A lone histidine, set on a strand beside a patch of helices and loops, marked one edge of the site on this target, a nitroreductase family deazaflavin-dependent oxidoreductase from Actinomycetota. The binder was a nanobody (VHH) of 124 residues. All structures and outcomes here came from computer prediction rather than measurement, and real binding may differ.

Target sequence: MNDQELDREEFCYVTTVGRRTGKPHTIEIWFAAHNNTLYILAGGGERADFVQNIVADPSAVVKIGEHAYRGVGRMVTEPDEAAIARVLIPTKYAHREDGLEEWAQTALPVAIDIKSQ

Starting binder: QVKLEESGGGSVQTGGSLRLTCAASGRIESIFATGWFRQAPGKEREFVSGIIYSTDTTGYADSVKGRFTISRDNAKNTVDLQMNSLKPEDTAIYYCAAVVTTRDGGSERLLAYWGQGTQVTVSS

Modelled complex:
């Protein structure tokens, strides 16, 4: 995965399997990509549909620009790993919108580990 | 391995200034980004400012925009937080965190390292 090229994109598109329907559920969301891991701060926390879908079935597809990747989603529970998301994402996006301080502090860190191809 | 040490904390009156320094040692070539966080008594640790090294992109929490400036000195391996127009609400322990890339068995991964923190106290 080419982190420099991917980090130019403002949004990624994450497709999860709907936990009740079995159908694809796609969201547009801010991210930081590095190595084989994407980090996301989920504003809806544990109640967000895509988060609950990942808990039920961790399979995910992530589209960034023209590239699509299969991955495995997970909640970030270790404080040191959560810090990665909380450094990178607020730094990348802070000057694009005002009023993000509470979100940056309280949003749920989610990771998607990209499968090797 | 990366070790971080914060310095520059102390006590000042409202309207004063302080400059915090996060000094990195060890495998500093692997540091990709550095952030400043703070934790006031009874509150959770919150993002203050960050810098991404490859692009020199900087970000600031709304509560500190226009008052705080983050900067990096590549030669000294330090990241500073210049804090101007300080308010009592800025009273907290300030921590730096470094995000590093490491190779382990040919695989790259990210790690975060924390400093031990430095106290900033702003009196009325």

Residues are numbered sequentially along each chain, without an antibody numbering scheme. Every swap was made in the binder, and each mutant was built on, and compared with, the best design so far.

## Mutant 1: p.Glu108Met

Glu108, in the binder's CDR3, rested against target Asn35. With p.Glu108Met in place, the binder was predicted to underperform the starting design. No reliable binding arrangement emerged. A greasy methionine may have been a poorer neighbour than glutamate for this polar loop residue.

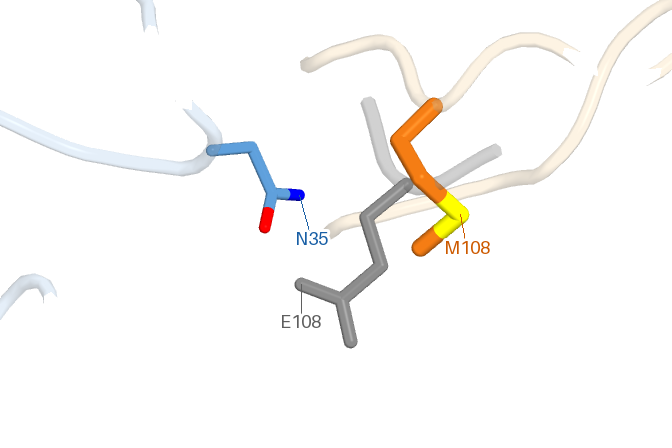
The swap p.Glu108Met is shown beside target Asn35, with the old side chain gray, the new one orange and the target's residues blue. The close-ups each come from a single predicted structure, whose polar contacts are dashed; a bond that most other predictions lack is treated as absent in the text.

## Mutant 2: p.Gly35Thr

The binder's Gly35, in CDR1, only grazed target Val87. When p.Gly35Thr was made, predicted binding went down sharply. The model could not place the binder with confidence, perhaps because a branched side chain needed room that glycine had left free.

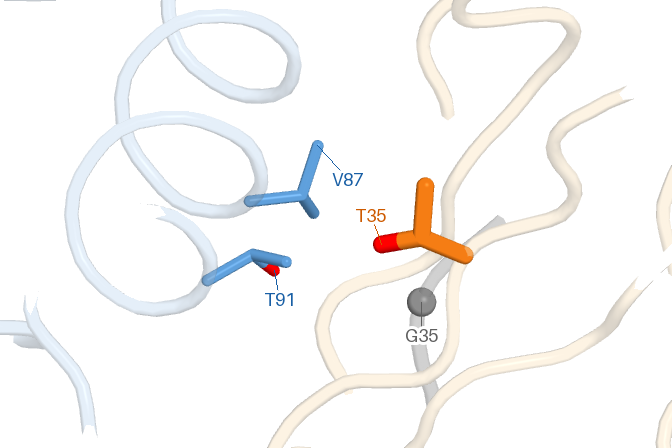
The swap p.Gly35Thr is shown with target Val87 and Thr91.

## Mutant 3: p.Phe32Leu

Phe32, in the binder's CDR1, lay against target His34 and Leu88. By prediction, p.Phe32Leu left the binder holding the target more tightly, and it was carried forward. Leucine kept the contact with His34 but not Leu88, and binder Glu108 came off target Asn35. These lost contacts did not explain the gain.

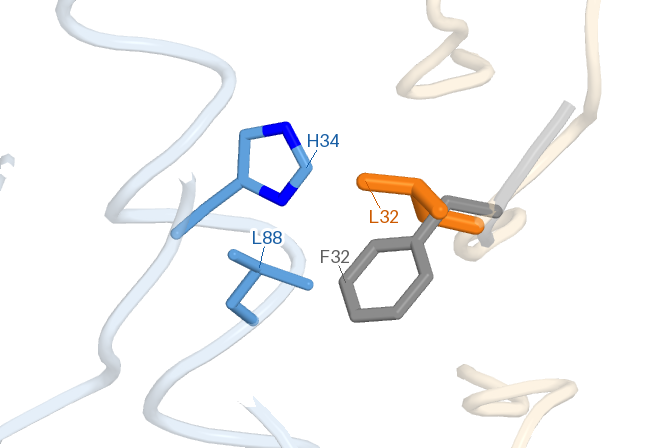
The swap p.Phe32Leu is shown with target His34 and Leu88.

## Mutant 4: p.Ile52Val

Ile52, in the binder's CDR2, packed against target Thr91 and Lys92. In the p.Ile52Val variant, modelled recognition of the target was much poorer. No dependable complex was found. Valine is just one carbon shorter, which suggested that isoleucine's full reach mattered against this helix.

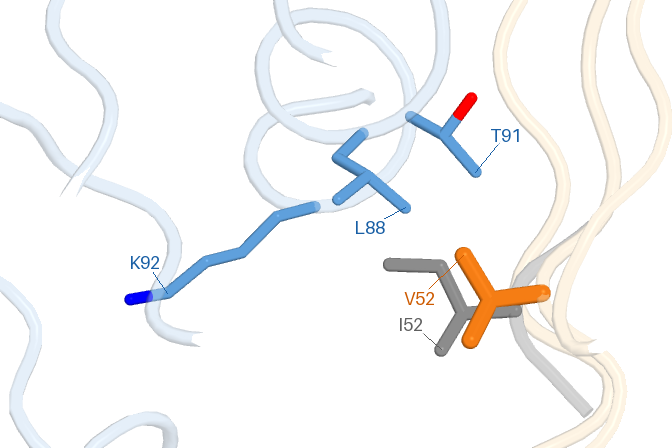
The swap p.Ile52Val is shown with target Leu88, Thr91 and Lys92.

## Mutant 5: p.Gly35Pro

This mutant returned to binder Gly35 and its faint contact with target Val87. The swap p.Gly35Pro yielded a binder expected to grip far less firmly than the best design so far. Its position on the target was uncertain. Proline, like threonine, adds bulk and restricts the backbone, so glycine's smallness or flexibility was probably needed.

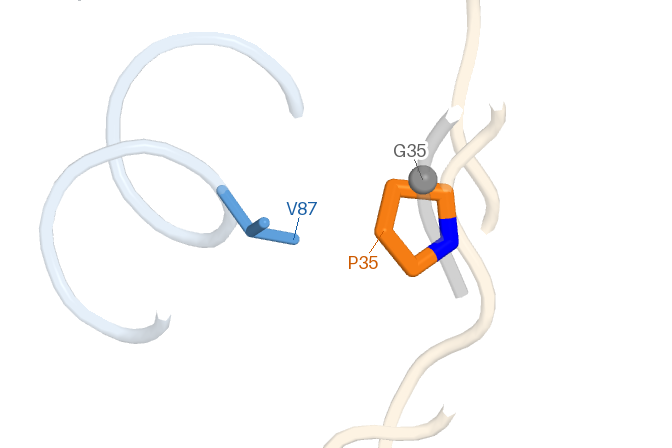
The swap p.Gly35Pro is shown with target Val87.

## Mutant 6: p.Thr101Gln

The binder's Thr101, in CDR3, had hydrogen-bonded to target His34 at the start but by now only brushed it. The swap p.Thr101Gln was predicted to reduce affinity. Glutamine made equally slight contact with His34, so the longer side chain brought no visible benefit, and the cause of the drop was unclear.

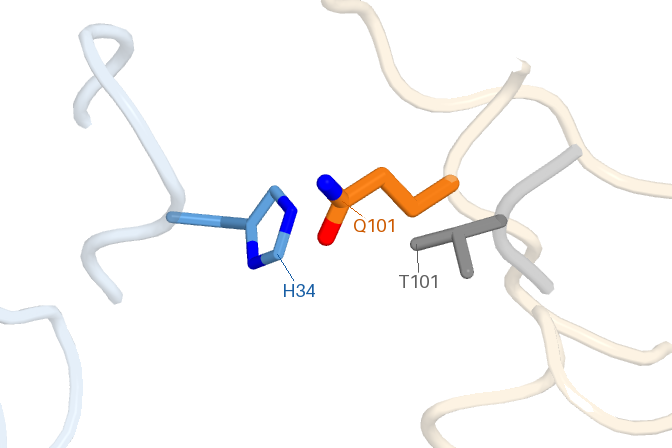
The swap p.Thr101Gln is shown with target His34.

## Mutant 7: p.Thr57Gln

Thr57, in the binder's CDR2, lightly touched target Thr91 and Lys92. With p.Thr57Gln in place, the binder fell short of the best design so far in the prediction. Yet glutamine lay against Lys92 and hydrogen-bonded to its backbone. Binder Asp62 also gained a hydrogen bond to the backbone of target Leu100, and binder Ala112 met target Asp80. The added contacts left the decline unexplained, although fixing a flexible polar side chain in place can cost more than it returns.

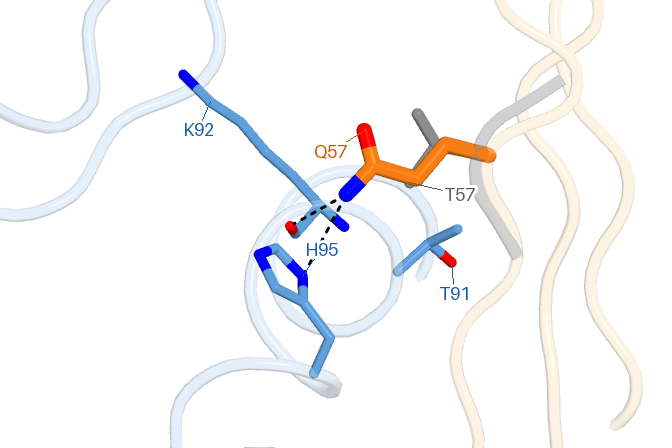
The swap p.Thr57Gln is shown with target Thr91, Lys92 and His95.

## Mutant 8: p.Leu110Val and p.Leu111Pro

In the binder's CDR3, Leu110 packed against target His34 and Ile84, while Leu111 skimmed Ile84. When p.Leu110Val and p.Leu111Pro were made together, computed binding fell steeply. No trustworthy docking resulted. Valine could have weakened the hydrophobic contact and proline could have bent the loop, but this mutant could not separate the two.

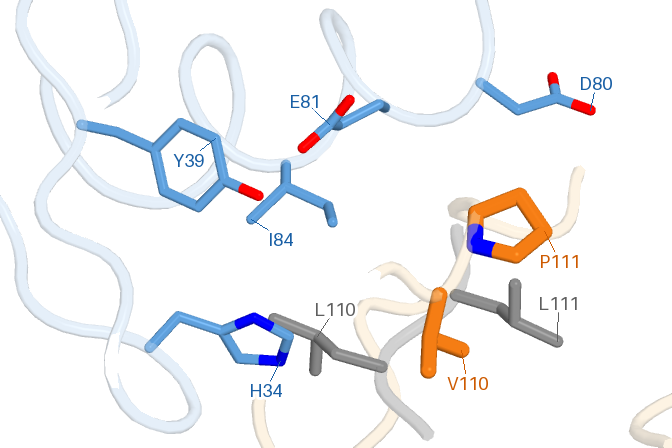
The swaps p.Leu110Val and p.Leu111Pro are shown with target His34, Tyr39, Asp80, Glu81 and Ile84.

## Mutant 9: p.Ala112Gly

Ala112, in the binder's CDR3, sat against target Ala83. The swap p.Ala112Gly left the binder with tighter predicted binding and joined p.Phe32Leu in the best design so far. Glycine formed a backbone-to-backbone hydrogen bond with target Asp80. In the binder's framework, Glu44 gained contact with target Glu102, and Arg45 hydrogen-bonded to target Gln105. Losing the methyl group probably let the loop settle closer to the helix.

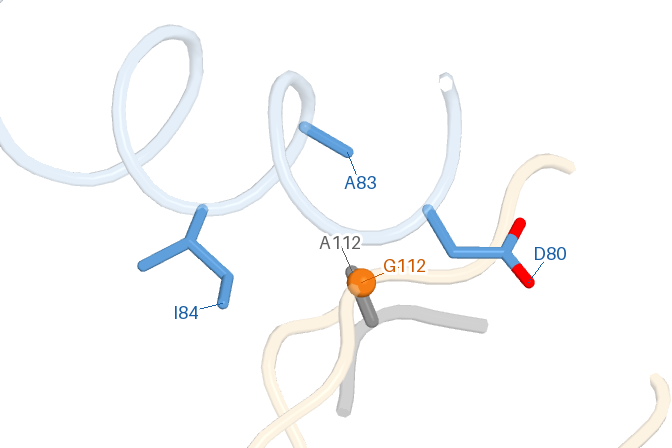
The swap p.Ala112Gly is shown with target Asp80, Ala83 and Ile84.

## Mutant 10: p.Ile52Thr

Binder Ile52 now lay across target Leu88, Thr91 and Lys92. In the p.Ile52Thr variant, predicted recognition was far poorer. The binder docked differently, with threonine only just reaching target Arg86. Threonine shares valine's short branched shape and adds polarity, so both swaps pointed to a need for a longer nonpolar side chain.

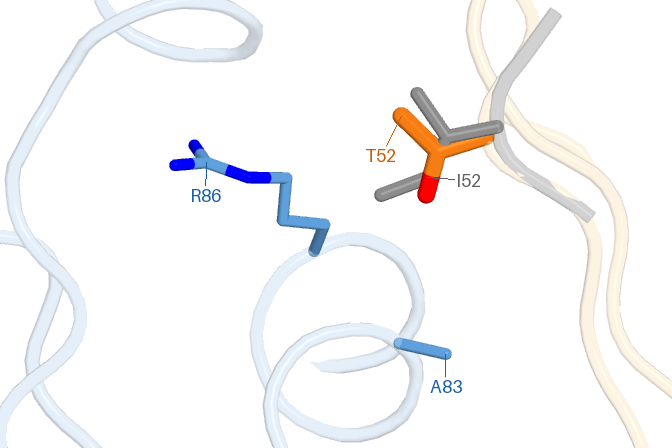
The swap p.Ile52Thr is shown in an overlay of the two binders, with target Ala83 and Arg86.

## Mutant 11: p.Gly59Leu

Gly59, in the binder's CDR2, made marginal contact with target Thr91 and Ala94. The swap p.Gly59Leu yielded a binder with a much weaker modelled grip. No convincing complex formed. The backbone probably passed too close to the target here to make space for leucine.

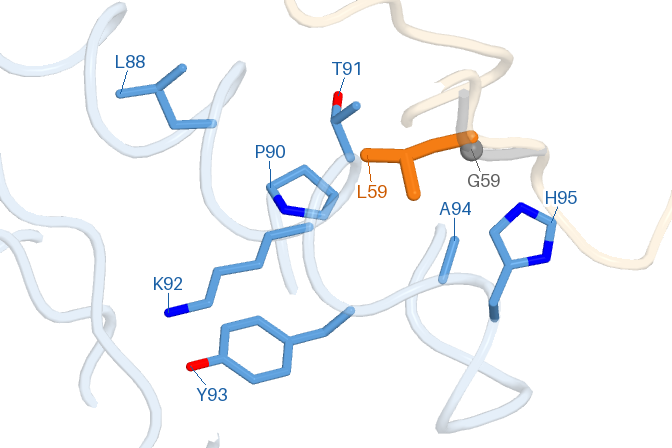
The swap p.Gly59Leu is shown in an overlay of the two binders, with the target stretch from Pro90 to His95 and nearby Leu88.

## Mutant 12: p.Ala33Val

The binder's Ala33, in CDR1, brushed target Val87 and Leu88. The swap p.Ala33Val was predicted to reduce affinity greatly. The model found no settled placement. Although those target residues are hydrophobic, valine's extra methyl groups may have crowded them or disturbed the binder's own loop.

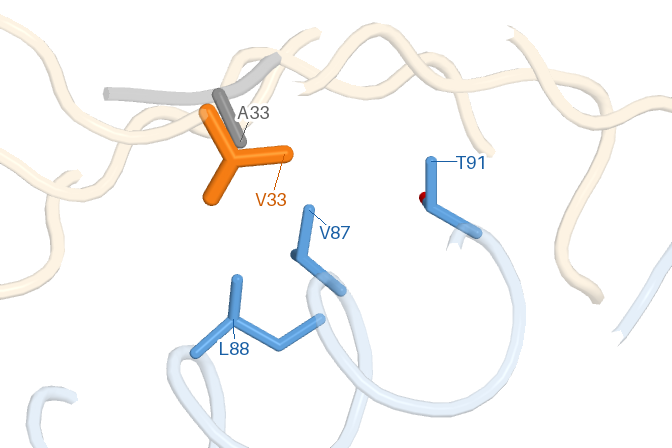
The swap p.Ala33Val is shown with target Val87, Leu88 and Thr91.

## Mutant 13: p.Thr34Val

The binder's Thr34, also in CDR1, grazed target Val87. With p.Thr34Val in place, the binder was predicted to outperform the best design so far, and the swap was kept. Valine still touched Val87 only lightly. Binder Arg45 gained packing against target Gln105, while binder Phe37 and Phe47 lost theirs against target Gln105 and Thr91, respectively. Exchanging a hydroxyl for a methyl preserves the shape and may have suited nonpolar surroundings, possibly within the binder itself.

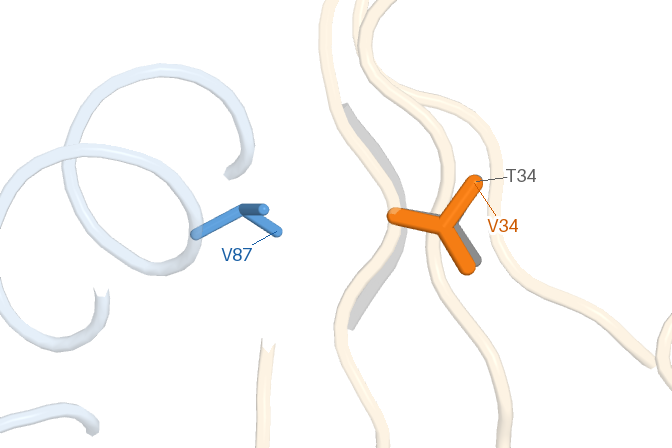
The swap p.Thr34Val is shown with target Val87.

## Mutant 14: p.Ala97Gly

Ala97, at the base of the binder's CDR3, was another faint neighbour of target Val87. When p.Ala97Gly was made, expected binding went down. Glycine remained near Val87, and binder Phe37 and Phe47 regained the contacts just lost. However, binder Ile52 came away from target Leu88, and the backbone of binder Ser63 lost a hydrogen bond to target Glu101. The methyl group may have helped brace the binding face.

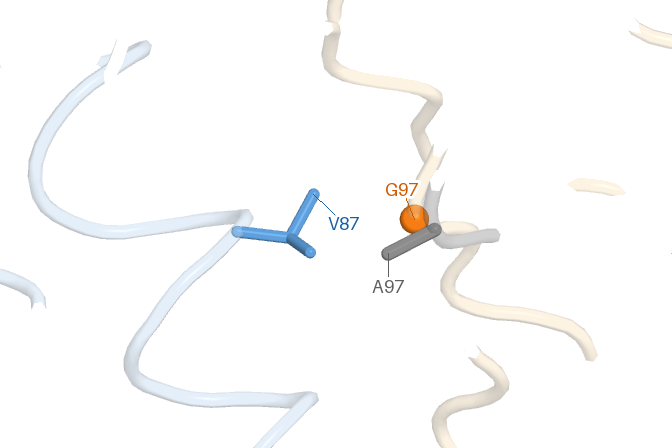
The swap p.Ala97Gly is shown with target Val87.

## Mutant 15: p.Leu111Pro

Binder Leu111 made only glancing contact with target Asp80 and Ile84. On its own, p.Leu111Pro left the binder holding far less tightly in the prediction. There was again no reliable docking, probably because proline distorted CDR3 beside Leu110. Proline could therefore have accounted for the earlier double mutant's result, leaving the effect of p.Leu110Val unknown.

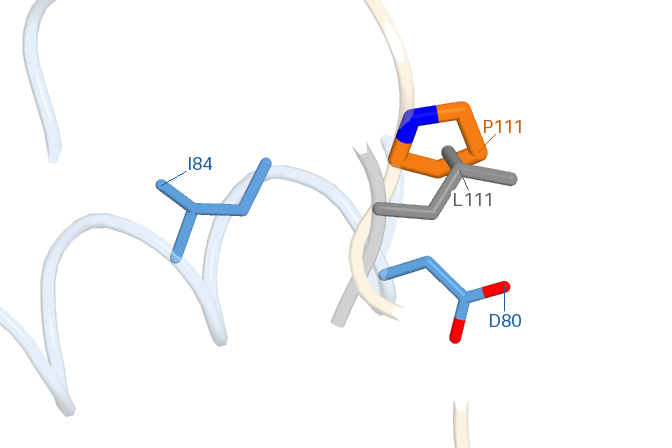
The swap p.Leu111Pro is shown with target Asp80 and Ile84.

## Mutant 16: p.Leu32Phe and p.Ile51Pro

Binder Leu32 rested on target His34, and Ile51, in CDR2, just reached target Thr91. In the variant combining p.Leu32Phe and p.Ile51Pro, computed recognition was much poorer. The binder sat differently, with Phe32 on target Glu101 and Pro51 on target Ala83, Arg86 and Val87. Phenylalanine had been compatible with the original arrangement, making proline beside Ile52 the likelier cause, though it was not tested alone.

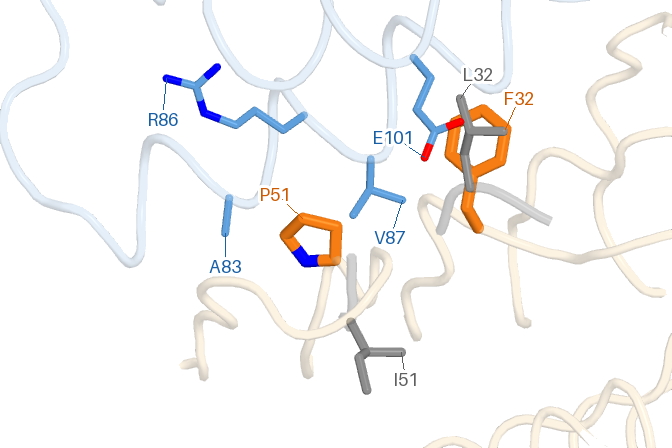
The swaps p.Leu32Phe and p.Ile51Pro are shown in an overlay of the two binders, with target Ala83, Arg86, Val87 and Glu101.

## Mutant 17: p.Leu32Tyr and p.Asp56Asn

Binder Leu32 lay against target His34, while Asp56, in CDR2, had no lasting contact with the target. Together, p.Leu32Tyr and p.Asp56Asn yielded a binder predicted to grip more firmly, and both were kept. Tyrosine spanned His34 and Leu88, while Asn56 also lacked a stable partner. New hydrogen bonds joined the backbone of binder Glu108 to target Asn35, and binder Trp114 to the backbone of target Pro79. Binder Ile52 left target Lys92, and binder Gly112 lost its bond to target Asp80.

Phenylalanine had spanned the same pair yet fared worse than leucine, so a ring alone was no explanation. Tyrosine's hydroxyl may have helped, as may removing a negative charge when facing an acidic target, but neither swap could be credited alone.

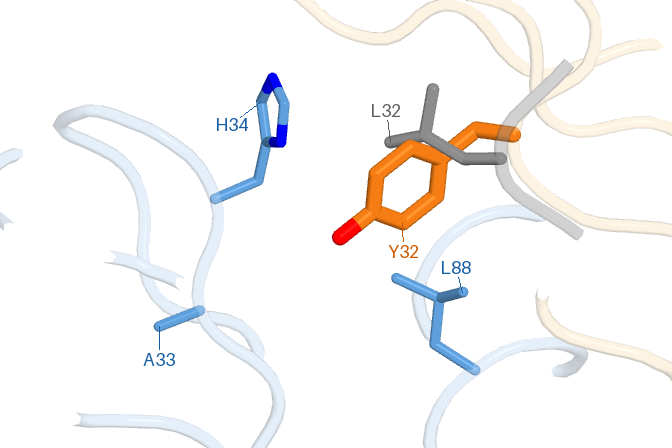
The swap p.Leu32Tyr is shown with target Ala33, His34 and Leu88.

## The best design and what the target favored

Mutant 17 was the best overall, with a confidently modelled interface and far better predicted binding than the start. It carried p.Phe32Tyr, p.Thr34Val, p.Asp56Asn and p.Ala112Gly.

Final binder: QVKLEESGGGSVQTGGSLRLTCAASGRIESIYAVGWFRQAPGKEREFVSGIIYSTNTTGYADSVKGRFTISRDNAKNTVDLQMNSLKPEDTAIYYCAAVVTTRDGGSERLLGYWGQGTQVTVSS

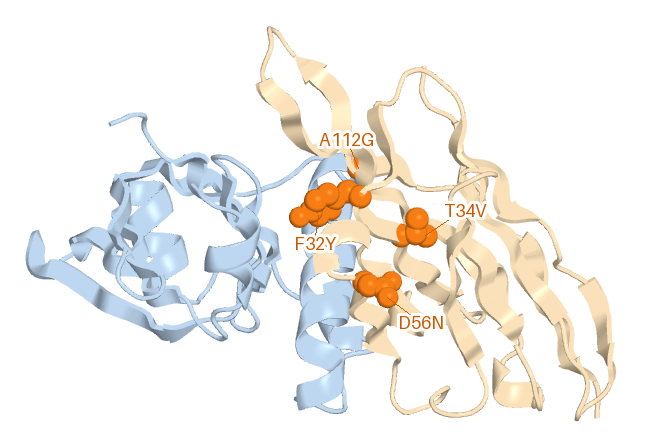
The whole final complex is shown with the target pale blue, the binder pale orange and the side chains that differ from the start as orange spheres.

The predictions favored nonpolar coverage of target His34 and the helical surface from Ile84 to Thr91. Binder Tyr32, Ile52, Val99 and Leu110 supplied it, with Ile52 especially intolerant of shortening. At binder position 32, leucine or tyrosine (the latter tested only with Asn56) was preferred to phenylalanine.

The binder's framework, left unchanged throughout, carried much of the rest. Phe37 met target Arg86, Phe47 lay on target Pro90, Glu101 and Ala104, and Trp114 covered target Ala83. Binder Lys65 formed a salt bridge with target Asp98, while binder Arg45, Asp62 and Ser63 hydrogen-bonded to the target stretch from Gly99 to Gln105.

Elsewhere on the binder, the predictions favored glycine at 35, 59 and 112, alanine at 33 and 97, valine at 34, threonine over glutamine at 57 and 101, and glutamate over methionine at 108. They argued against adding bulk at the small residues facing the helix, against proline at 35, 111 and probably 51, and against assuming that more contacts meant a better design.